The target is an HPt domain-containing protein from Paracoccaceae; HPt domains relay phosphate groups in bacterial signalling. The binder is a small helical protein of 64 residues. All the structures here are modelled, and each verdict on binding is a prediction drawn from how the modelled interface is rated, not a laboratory measurement.

Target sequence: MKRKGNEALRPVVQLRTIEPVKVQEETIAALYAQLGPKAAERLLLNAVEELANTLVAMEAAVAGNDLPGLNAAIGSLVPLARKVGLGALEGVAHDLRTCMKRGDDIAAQAVLARILRLGDRSLSKISNIEDMRG

Starting binder sequence: MLRHSRPYRFLESFLADRAIRELEENAGDPEARREIIERGARKLGLTPEEFRRAVREELRRLAR

The two are predicted to dock like this:
Amino acid sequence: MKRKGNEALRPVVQLRTIEPVKVQEETIAALYAQLGPKAAERLLLNAVEELANTLVAMEAAVAGNDLPGLNAAIGSLVPLARKVGLGALEGVAHDLRTCMKRGDDIAAQAVLARILRLGDRSLSKISNIEDMRG
Amino acid sequence: MLRHSRPYRFLESFLADRAIRELEENAGDPEARREIIERGARKLGLTPEEFRRAVREELRRLAR
């Protein structure tokens, strides 16, 4: 199996060894074009708040062994990631749901760790797009 | 609640920054300013006094 255009999925060296997060710029540009700058900014600020809240809820559910709470957090995360163009985060959230349905606890733990890392970087990325003011 | 987690700390700073802007927009309206603080505190599971501290710390950070 060949992957043309396979970018830095496995970089040789990175100072932080952190997987890059991409926000789909066309999704963001479409929001600005449809809504205008003020409404688009407000939507992005609300999405950042909701994403941070969802990640906090996910961490709390894991710490408390709260499977219903974790499922609810995943259910919130998927449409939110889709709305703001976070395709990688959306995909990993689907993967976690699949692992949980299969009862594959080891895979679920690995995927959850990925979600939390991607979520943290996604918050920083989207916040930087919005935070051109300061 | 995981108040020292990275997502929580991000949320705290983010909400404090939004509160600063809302407080500026409502200068001279004590009731609105009180509600801005109470709302931010509720979202973080903090007392109003604790959230006021977060706002002051964010203001100091922005002033640098």

The starting design lays its first helix, and the loop leading into it, across a helical face of the target. In the middle, the binder's Phe10, Leu11 and Phe14 rest against the target's Leu45, Val48, Glu49, Ala52 and Leu123. Toward one end, the binder's Leu2, Pro7 and Tyr8 cover the target's Leu55, Val56 and Glu59, and Ser5 hydrogen-bonds to Glu59. Charge frames this greasy strip: the binder's Arg6 pairs with the target's Asp120, while Arg18 and Lys43, the latter from the second helix, pair with its Glu49. The binder's Arg21 sits near the target's Arg133, a like charge. This design is the first baseline.

The first mutant is p.Leu44Ala, on the binder's second helix. It shows poorer predicted binding than the baseline, which stays as it is. Leu44 has no steady contact with the target, and the mutant's pose is too uncertain to read. The contacts therefore don't explain the drop.

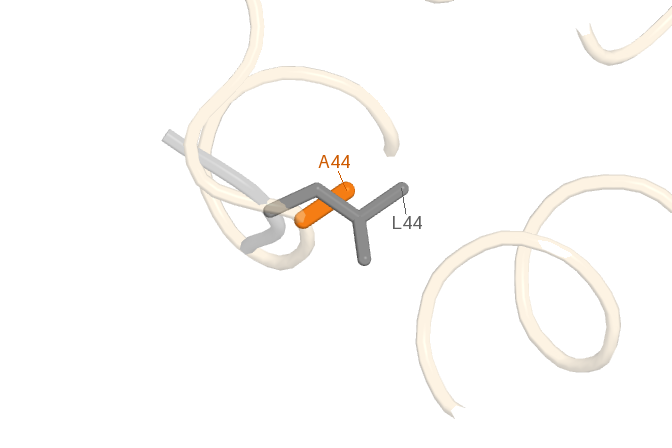
Close-up of p.Leu44Ala laid onto the earlier design's pose, with the old side chain in gray and the new one in orange; target residues are blue in these views, but none is close enough to be drawn here. Each close-up shows one of several predicted models, with close polar atoms joined by dashes; a bond that most other predictions lack is treated as absent in the text.

Next comes p.Leu2Val, in the loop before the first helix. Next to the baseline, this mutant is predicted to bind the target worse, and it is dropped. Leu2 lies against the target's Glu59, a contact the model no longer places reliably. Valine is hydrophobic too but shorter, so it probably covers less of the surface.

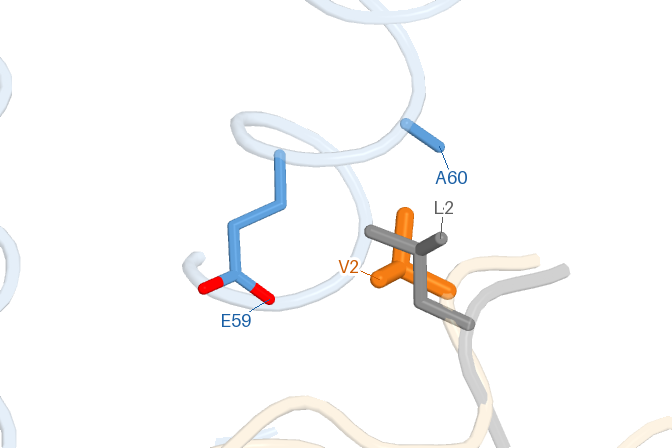
Close-up of p.Leu2Val, with the target's Glu59 and Ala60.

The p.Tyr8Ser mutant changes an aromatic residue early in the first helix. Its predicted affinity stands below that of the baseline, which is kept. Tyr8 rests on the target's Val56, and no dependable contact replaces that one. Serine is small and polar, likely a poor partner for a hydrophobic valine.

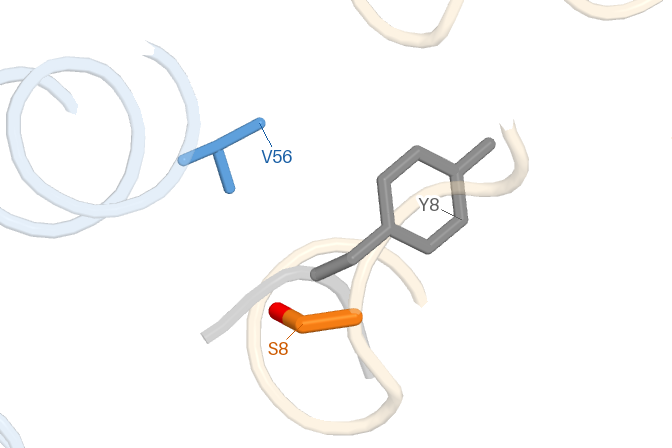
Close-up of p.Tyr8Ser laid onto the earlier design's pose, with the target's Val56.

With p.Ser5Arg, the swap falls in the loop again. Its predicted effect on binding is detrimental, and the baseline stands. Ser5 hydrogen-bonds to the target's Glu59, and the mutant offers no trustworthy version of that bond. Arginine's positive charge might look welcome beside a glutamate, so its much greater bulk may be what this spot doesn't accommodate.

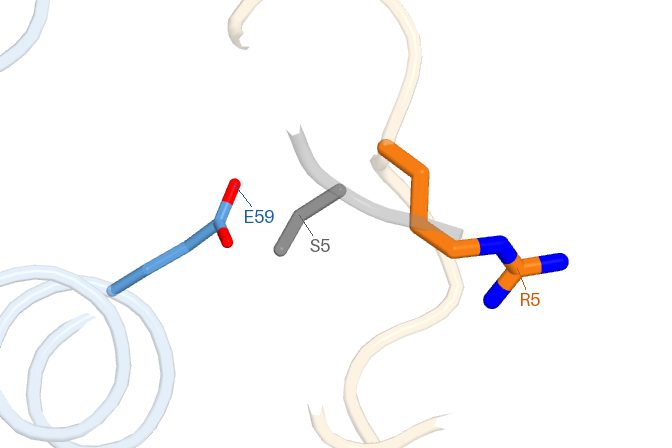
Close-up of p.Ser5Arg, with the target's Glu59.

The p.Leu59Glu mutant changes the third helix. With this swap applied, binding is predicted to go up, and the mutant becomes the new baseline. Neither the old leucine nor the new glutamate has a steady contact with the target. Any benefit would have to be indirect, and the contacts don't show how it arises.

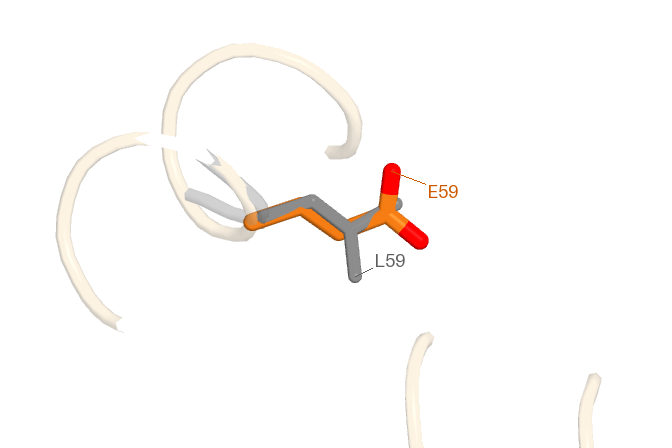
Close-up of p.Leu59Glu, with the old binder laid onto the new pose; no target residue is close enough to be drawn.

Three swaps arrive together in p.Leu2Gln + p.Pro7Met + p.Phe14Asp. For binding to the target, the combination is predicted to be severely harmful, and it is not kept. In the baseline, Leu2 touches the target's Glu59, Pro7 covers Leu55 and Glu59, and Phe14 sits against Leu45, Val48 and Glu49. None of these contacts survives with confidence. Two of the three hydrophobic side chains become polar, a plausible cause, but the damage can't be divided among the swaps.

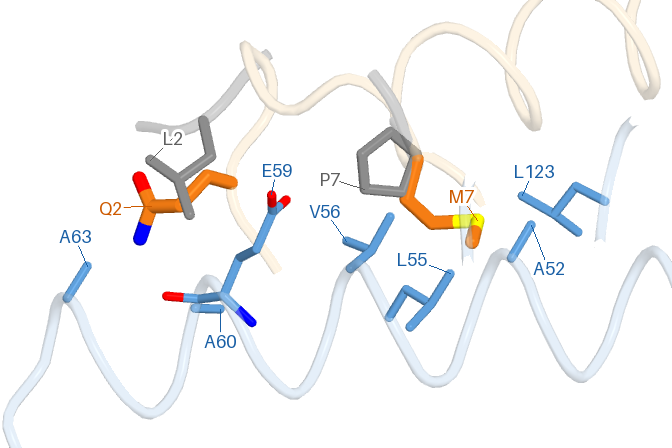
Close-up of p.Pro7Met and p.Leu2Gln laid onto the earlier design's pose, with target residues including Leu55, Val56, Glu59 and Ala63.

Position 7 changes alone in p.Pro7Ile. This mutant shows better predicted binding and is the new baseline. Pro7 touches the target's Leu55 and Glu59; Ile7 keeps both and also reaches Val56 and Asp120. Isoleucine's larger hydrophobic side chain probably fills more of the space beside Leu55 and Val56.

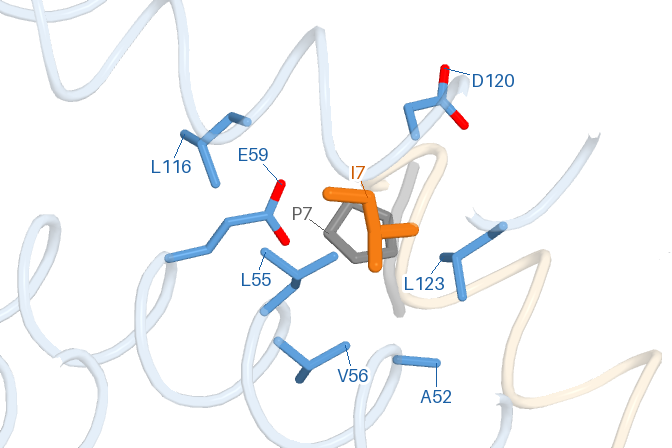
Close-up of p.Pro7Ile, with target residues including Leu55, Val56, Glu59 and Asp120.

The p.Leu11Ala mutant trims a side chain in the middle of the first helix. Next to the baseline, it is predicted to bind the target far worse, so it goes no further. Leu11 lies against the target's Ala52, and that contact is no longer reliably modelled. Alanine likely leaves too little hydrophobic surface to cover this part of the target.

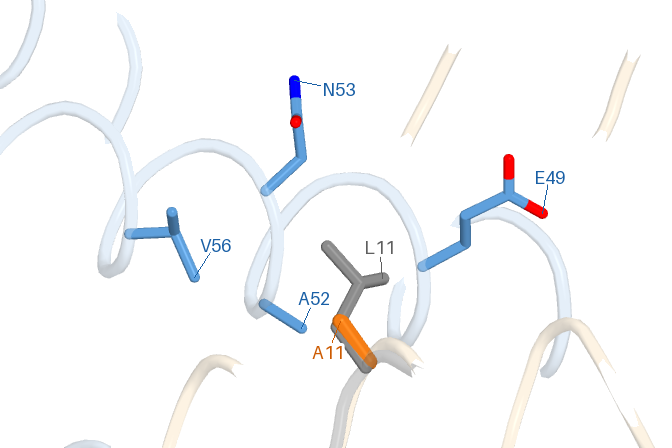
Close-up of p.Leu11Ala laid onto the earlier design's pose, with the target's Glu49, Ala52, Asn53 and Val56.

Another combination follows: p.His4Tyr + p.Ile7Val + p.Phe10Trp. Its predicted affinity stands far below that of the baseline, which is unchanged. His4 has no steady contact to lose, but Ile7 spans the target's Leu55, Val56, Glu59 and Asp120, and Phe10 sits against Val48, Ala52 and Leu123. Those contacts all become unreliable. Valine is smaller than isoleucine and tryptophan bulkier than phenylalanine, so either fit may suffer; the mutant can't say which matters more.

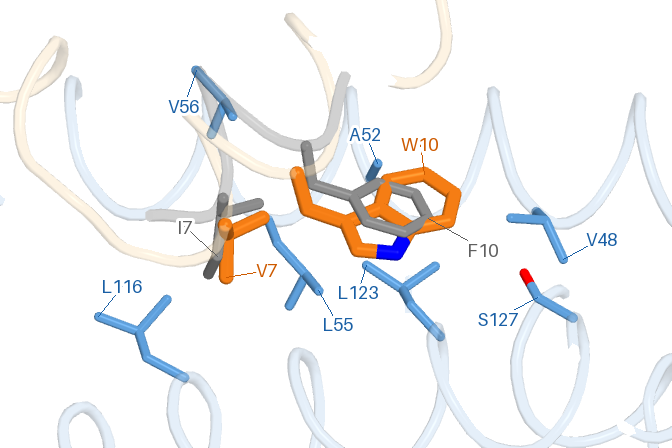
Close-up of p.Ile7Val and p.Phe10Trp, with target residues including Val48, Ala52, Leu55 and Leu123.

The p.Arg6His mutant alters the start of the first helix. Its effect on predicted binding is detrimental, and the baseline holds. Arg6 forms a salt bridge with the target's Asp120, whereas His6 makes only marginal contact there. Histidine is often uncharged near neutral pH, so it is likely a weaker partner for an aspartate. The binder's Leu2 also loses its contact with the target's Ala63.

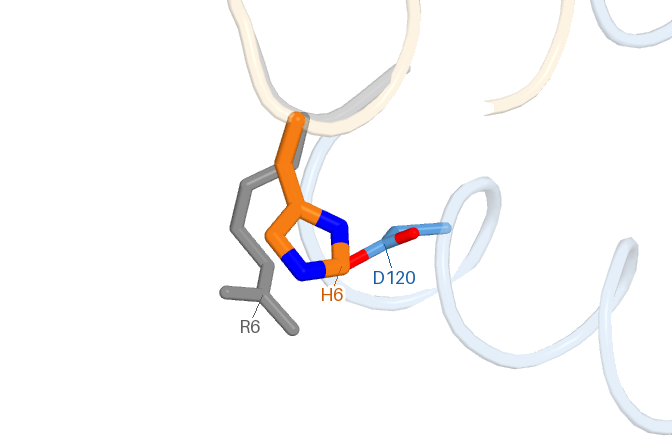
Close-up of p.Arg6His, with the target's Asp120.

Position 2 returns in p.Leu2Met. With this swap applied, binding is predicted to stay flat, and the baseline keeps its leucine. Both side chains rest on the target's Glu59 and Ala63. Methionine is about as long and as hydrophobic as leucine, which fits the even result.

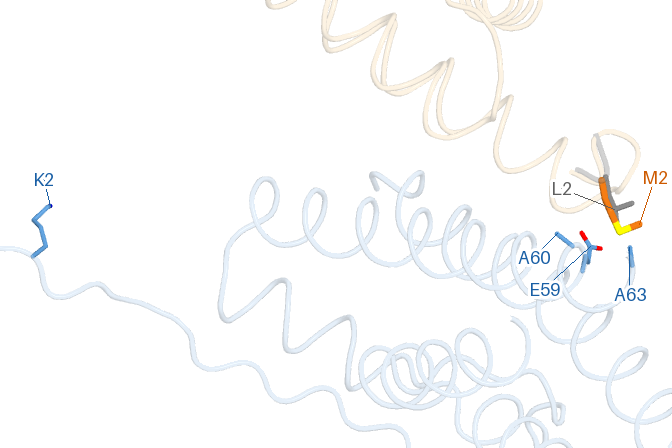
Close-up of p.Leu2Met, with the target's Lys2, Glu59, Ala60 and Ala63.

The p.Ser5Pro mutant revisits the loop serine. For binding to the target, this swap is predicted to be strongly harmful, and it is discarded. The hydrogen bond from Ser5 to the target's Glu59 is no longer modelled with confidence. Proline's side chain has no polar group to replace it, a likely part of the loss.

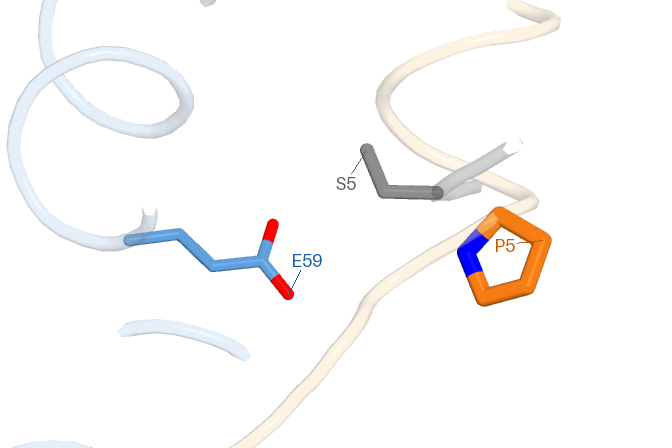
Close-up of p.Ser5Pro, with the target's Glu59.

Three swaps along the first helix make up p.Leu11Tyr + p.Glu12Lys + p.Asp17Glu. The mutant shows better predicted binding, and all three are carried into the new baseline. Leu11 touches only the target's Ala52, while Tyr11 covers Ala52, Asn53 and Val56, as a larger aromatic ring plausibly can. Lys12 has no steady contact and Glu17 only a glancing one with Arg133. Elsewhere, the binder's Arg18 gains a hydrogen bond to the backbone of the target's Leu45, while Ile7 loses Val56. Tyr11 shows the clearest direct gain, but the improvement belongs to the set.

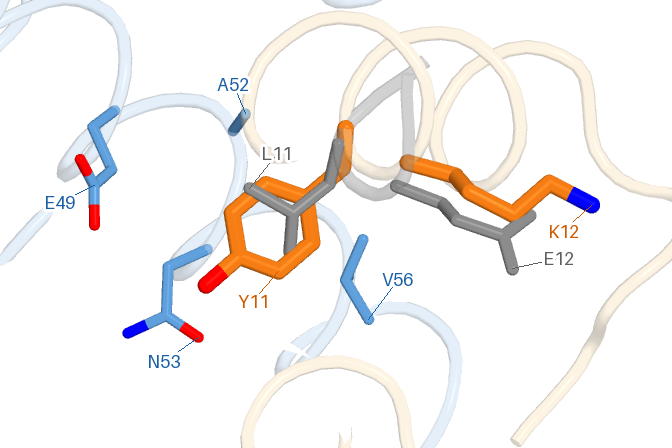
Close-up of p.Leu11Tyr and p.Glu12Lys, with the target's Glu49, Ala52, Asn53 and Val56.

Now p.Arg6His is tried on this new baseline. Next to it, the mutant is again predicted to bind the target worse, and Arg6 stays. This time His6 does hydrogen-bond to the target's Asp120 and rest against it, but the salt bridge is gone. A full positive charge seems to suit this aspartate better. The binder's Arg18 also loses contacts with the target's Leu45 and Asn46, which may add to the cost.

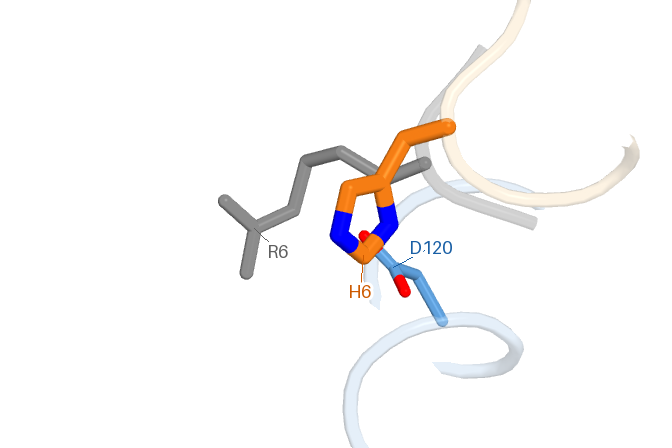
Close-up of p.Arg6His on the later baseline, with the target's Asp120.

The p.Phe10Ala mutant removes an aromatic ring from the middle of the first helix. Its predicted affinity stands far below that of the baseline, which is retained. Phe10 lies among the target's Val48, Ala52, Leu123 and Ser127, and none of those contacts is dependable afterwards. Alanine is probably too small to fill the space the ring occupies.

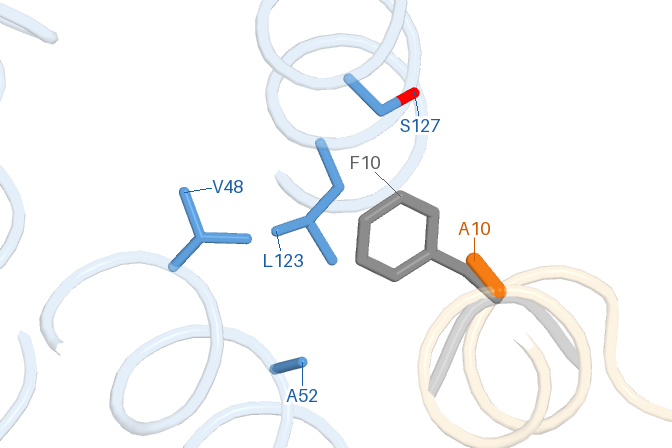
Close-up of p.Phe10Ala laid onto the earlier design's pose, with the target's Val48, Ala52, Leu123 and Ser127.

In p.Arg6Tyr + p.Ile7Met + p.Arg21His, two neighbors change along with a residue further down the helix. The combined effect on predicted binding is severely detrimental, and the baseline remains. Arg6 holds the target's Asp120 and Ile7 covers Leu55, Glu59, Leu116 and Asp120, while Arg21 only grazes Gly134. No replacement contact is modelled with confidence. Tyrosine lacks arginine's positive charge, so losing the pairing with Asp120 may contribute, but each swap's share is unknown.

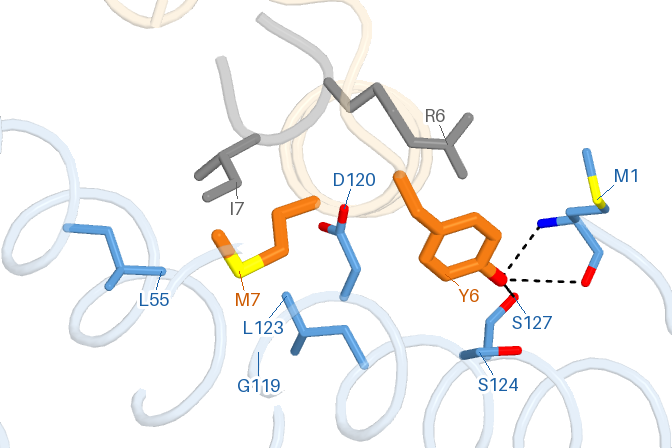
Close-up of p.Ile7Met and p.Arg6Tyr, with target residues including Leu55, Asp120, Leu123 and Ser127.

The p.Leu15Lys mutant places a positive charge on the first helix. With it applied, binding is predicted to stay flat, so the baseline is not replaced. Leu15 rests on the target's Glu49; Lys15 does the same and adds a salt bridge. That glutamate already has positively charged binder residues nearby, so one more may bring little.

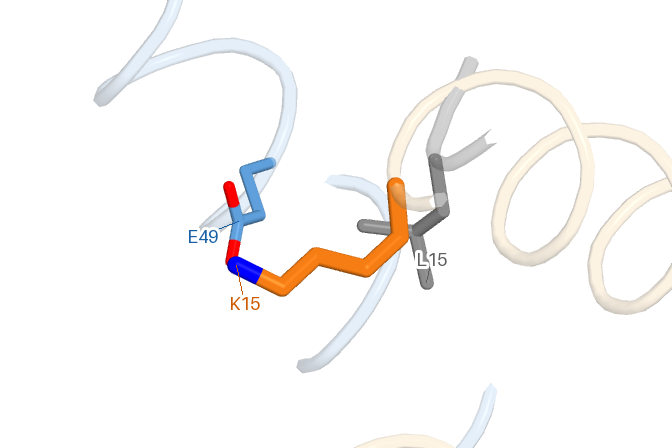
Close-up of p.Leu15Lys, with the target's Glu49.

The p.Leu44Ala swap is then made again, on the current baseline. For binding to the target, it is predicted to be beneficial here, and it is carried forward. This reverses its result on the starting design. Neither side chain has a steady contact with the target. The binder's Ile7 regains Val56, while Arg6 no longer rests against Asp120, a mixed picture that doesn't explain the gain. The value of this swap seems to depend on the rest of the binder.

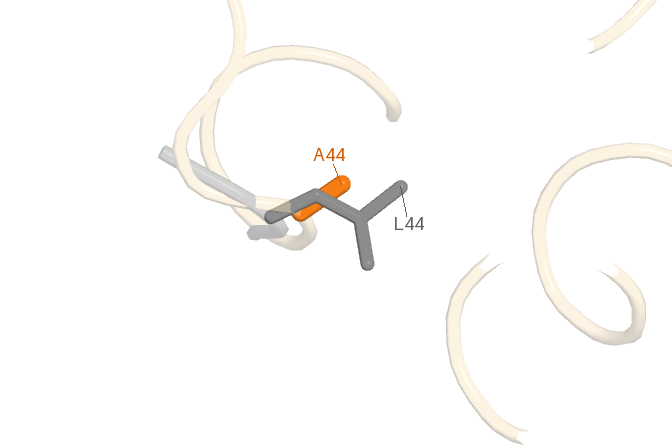
Close-up of p.Leu44Ala on the later baseline, with the old binder laid onto the new pose; no target residue is close enough to be drawn.

The p.Glu17Asp mutant restores the starting design's residue at position 17. It shows unchanged predicted binding, and the baseline keeps Glu17. Neither side chain has a steady contact with the target. Both are negatively charged and differ little in size, in keeping with the level outcome.

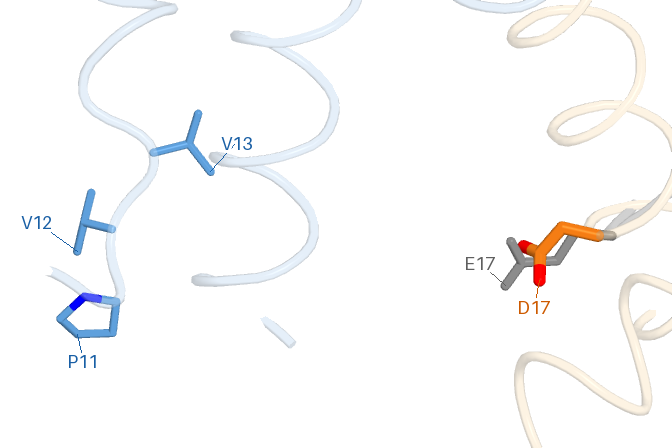
Close-up of p.Glu17Asp, with the target's Pro11, Val12 and Val13.

The best design overall is therefore the starting binder with p.Leu59Glu + p.Pro7Ile + p.Leu11Tyr + p.Glu12Lys + p.Asp17Glu + p.Leu44Ala. It is predicted to bind far better than the start, through a confidently modelled interface.

Final binder sequence: MLRHSRIYRFYKSFLAERAIRELEENAGDPEARREIIERGARKAGLTPEEFRRAVREEERRLAR

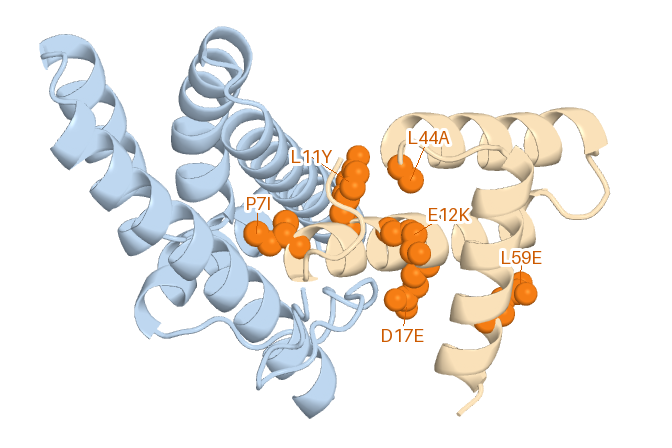
The whole final complex, with the target in pale blue, the binder in pale orange, and the side chains that differ from the start as orange spheres.

What this target wants, as far as the predictions show, is a hydrophobic first helix with well-placed charges around it. At binder position 10, they favor phenylalanine against the target's Val48, Ala52 and Leu123, and strongly disfavor alanine. At position 11, alanine is again a poor choice; tyrosine reaches more of the target than leucine, though its benefit was seen only alongside other swaps. Isoleucine at position 7 is favored over proline, while valine and methionine there appear only in failed combinations and remain unjudged. Position 8 favors tyrosine over serine against Val56. Position 2 accepts leucine or methionine, but the shorter valine is disfavored.

Among the polar positions, arginine at 6 is favored opposite the target's Asp120, and histidine falls short on both baselines where it is tried. Serine at 5 suits Glu59 better than arginine or proline. The target's Glu49 draws positive charge from the binder's Arg18 and Lys43, neither of which is tested by a swap. Position 15 does equally well with leucine or lysine. Phe14 makes broad contacts with the target's Leu45, Val48 and Glu49, so keeping it is sensible, but its replacement by aspartate was never tried alone.

Away from the interface, glutamate at 59 is favored for reasons the contacts don't reveal, and alanine at 44 helps only in the later background. The predictions thus advise against shrinking the central hydrophobic side chains or giving up the charge at position 6, and they suggest retesting distant swaps whenever the baseline changes.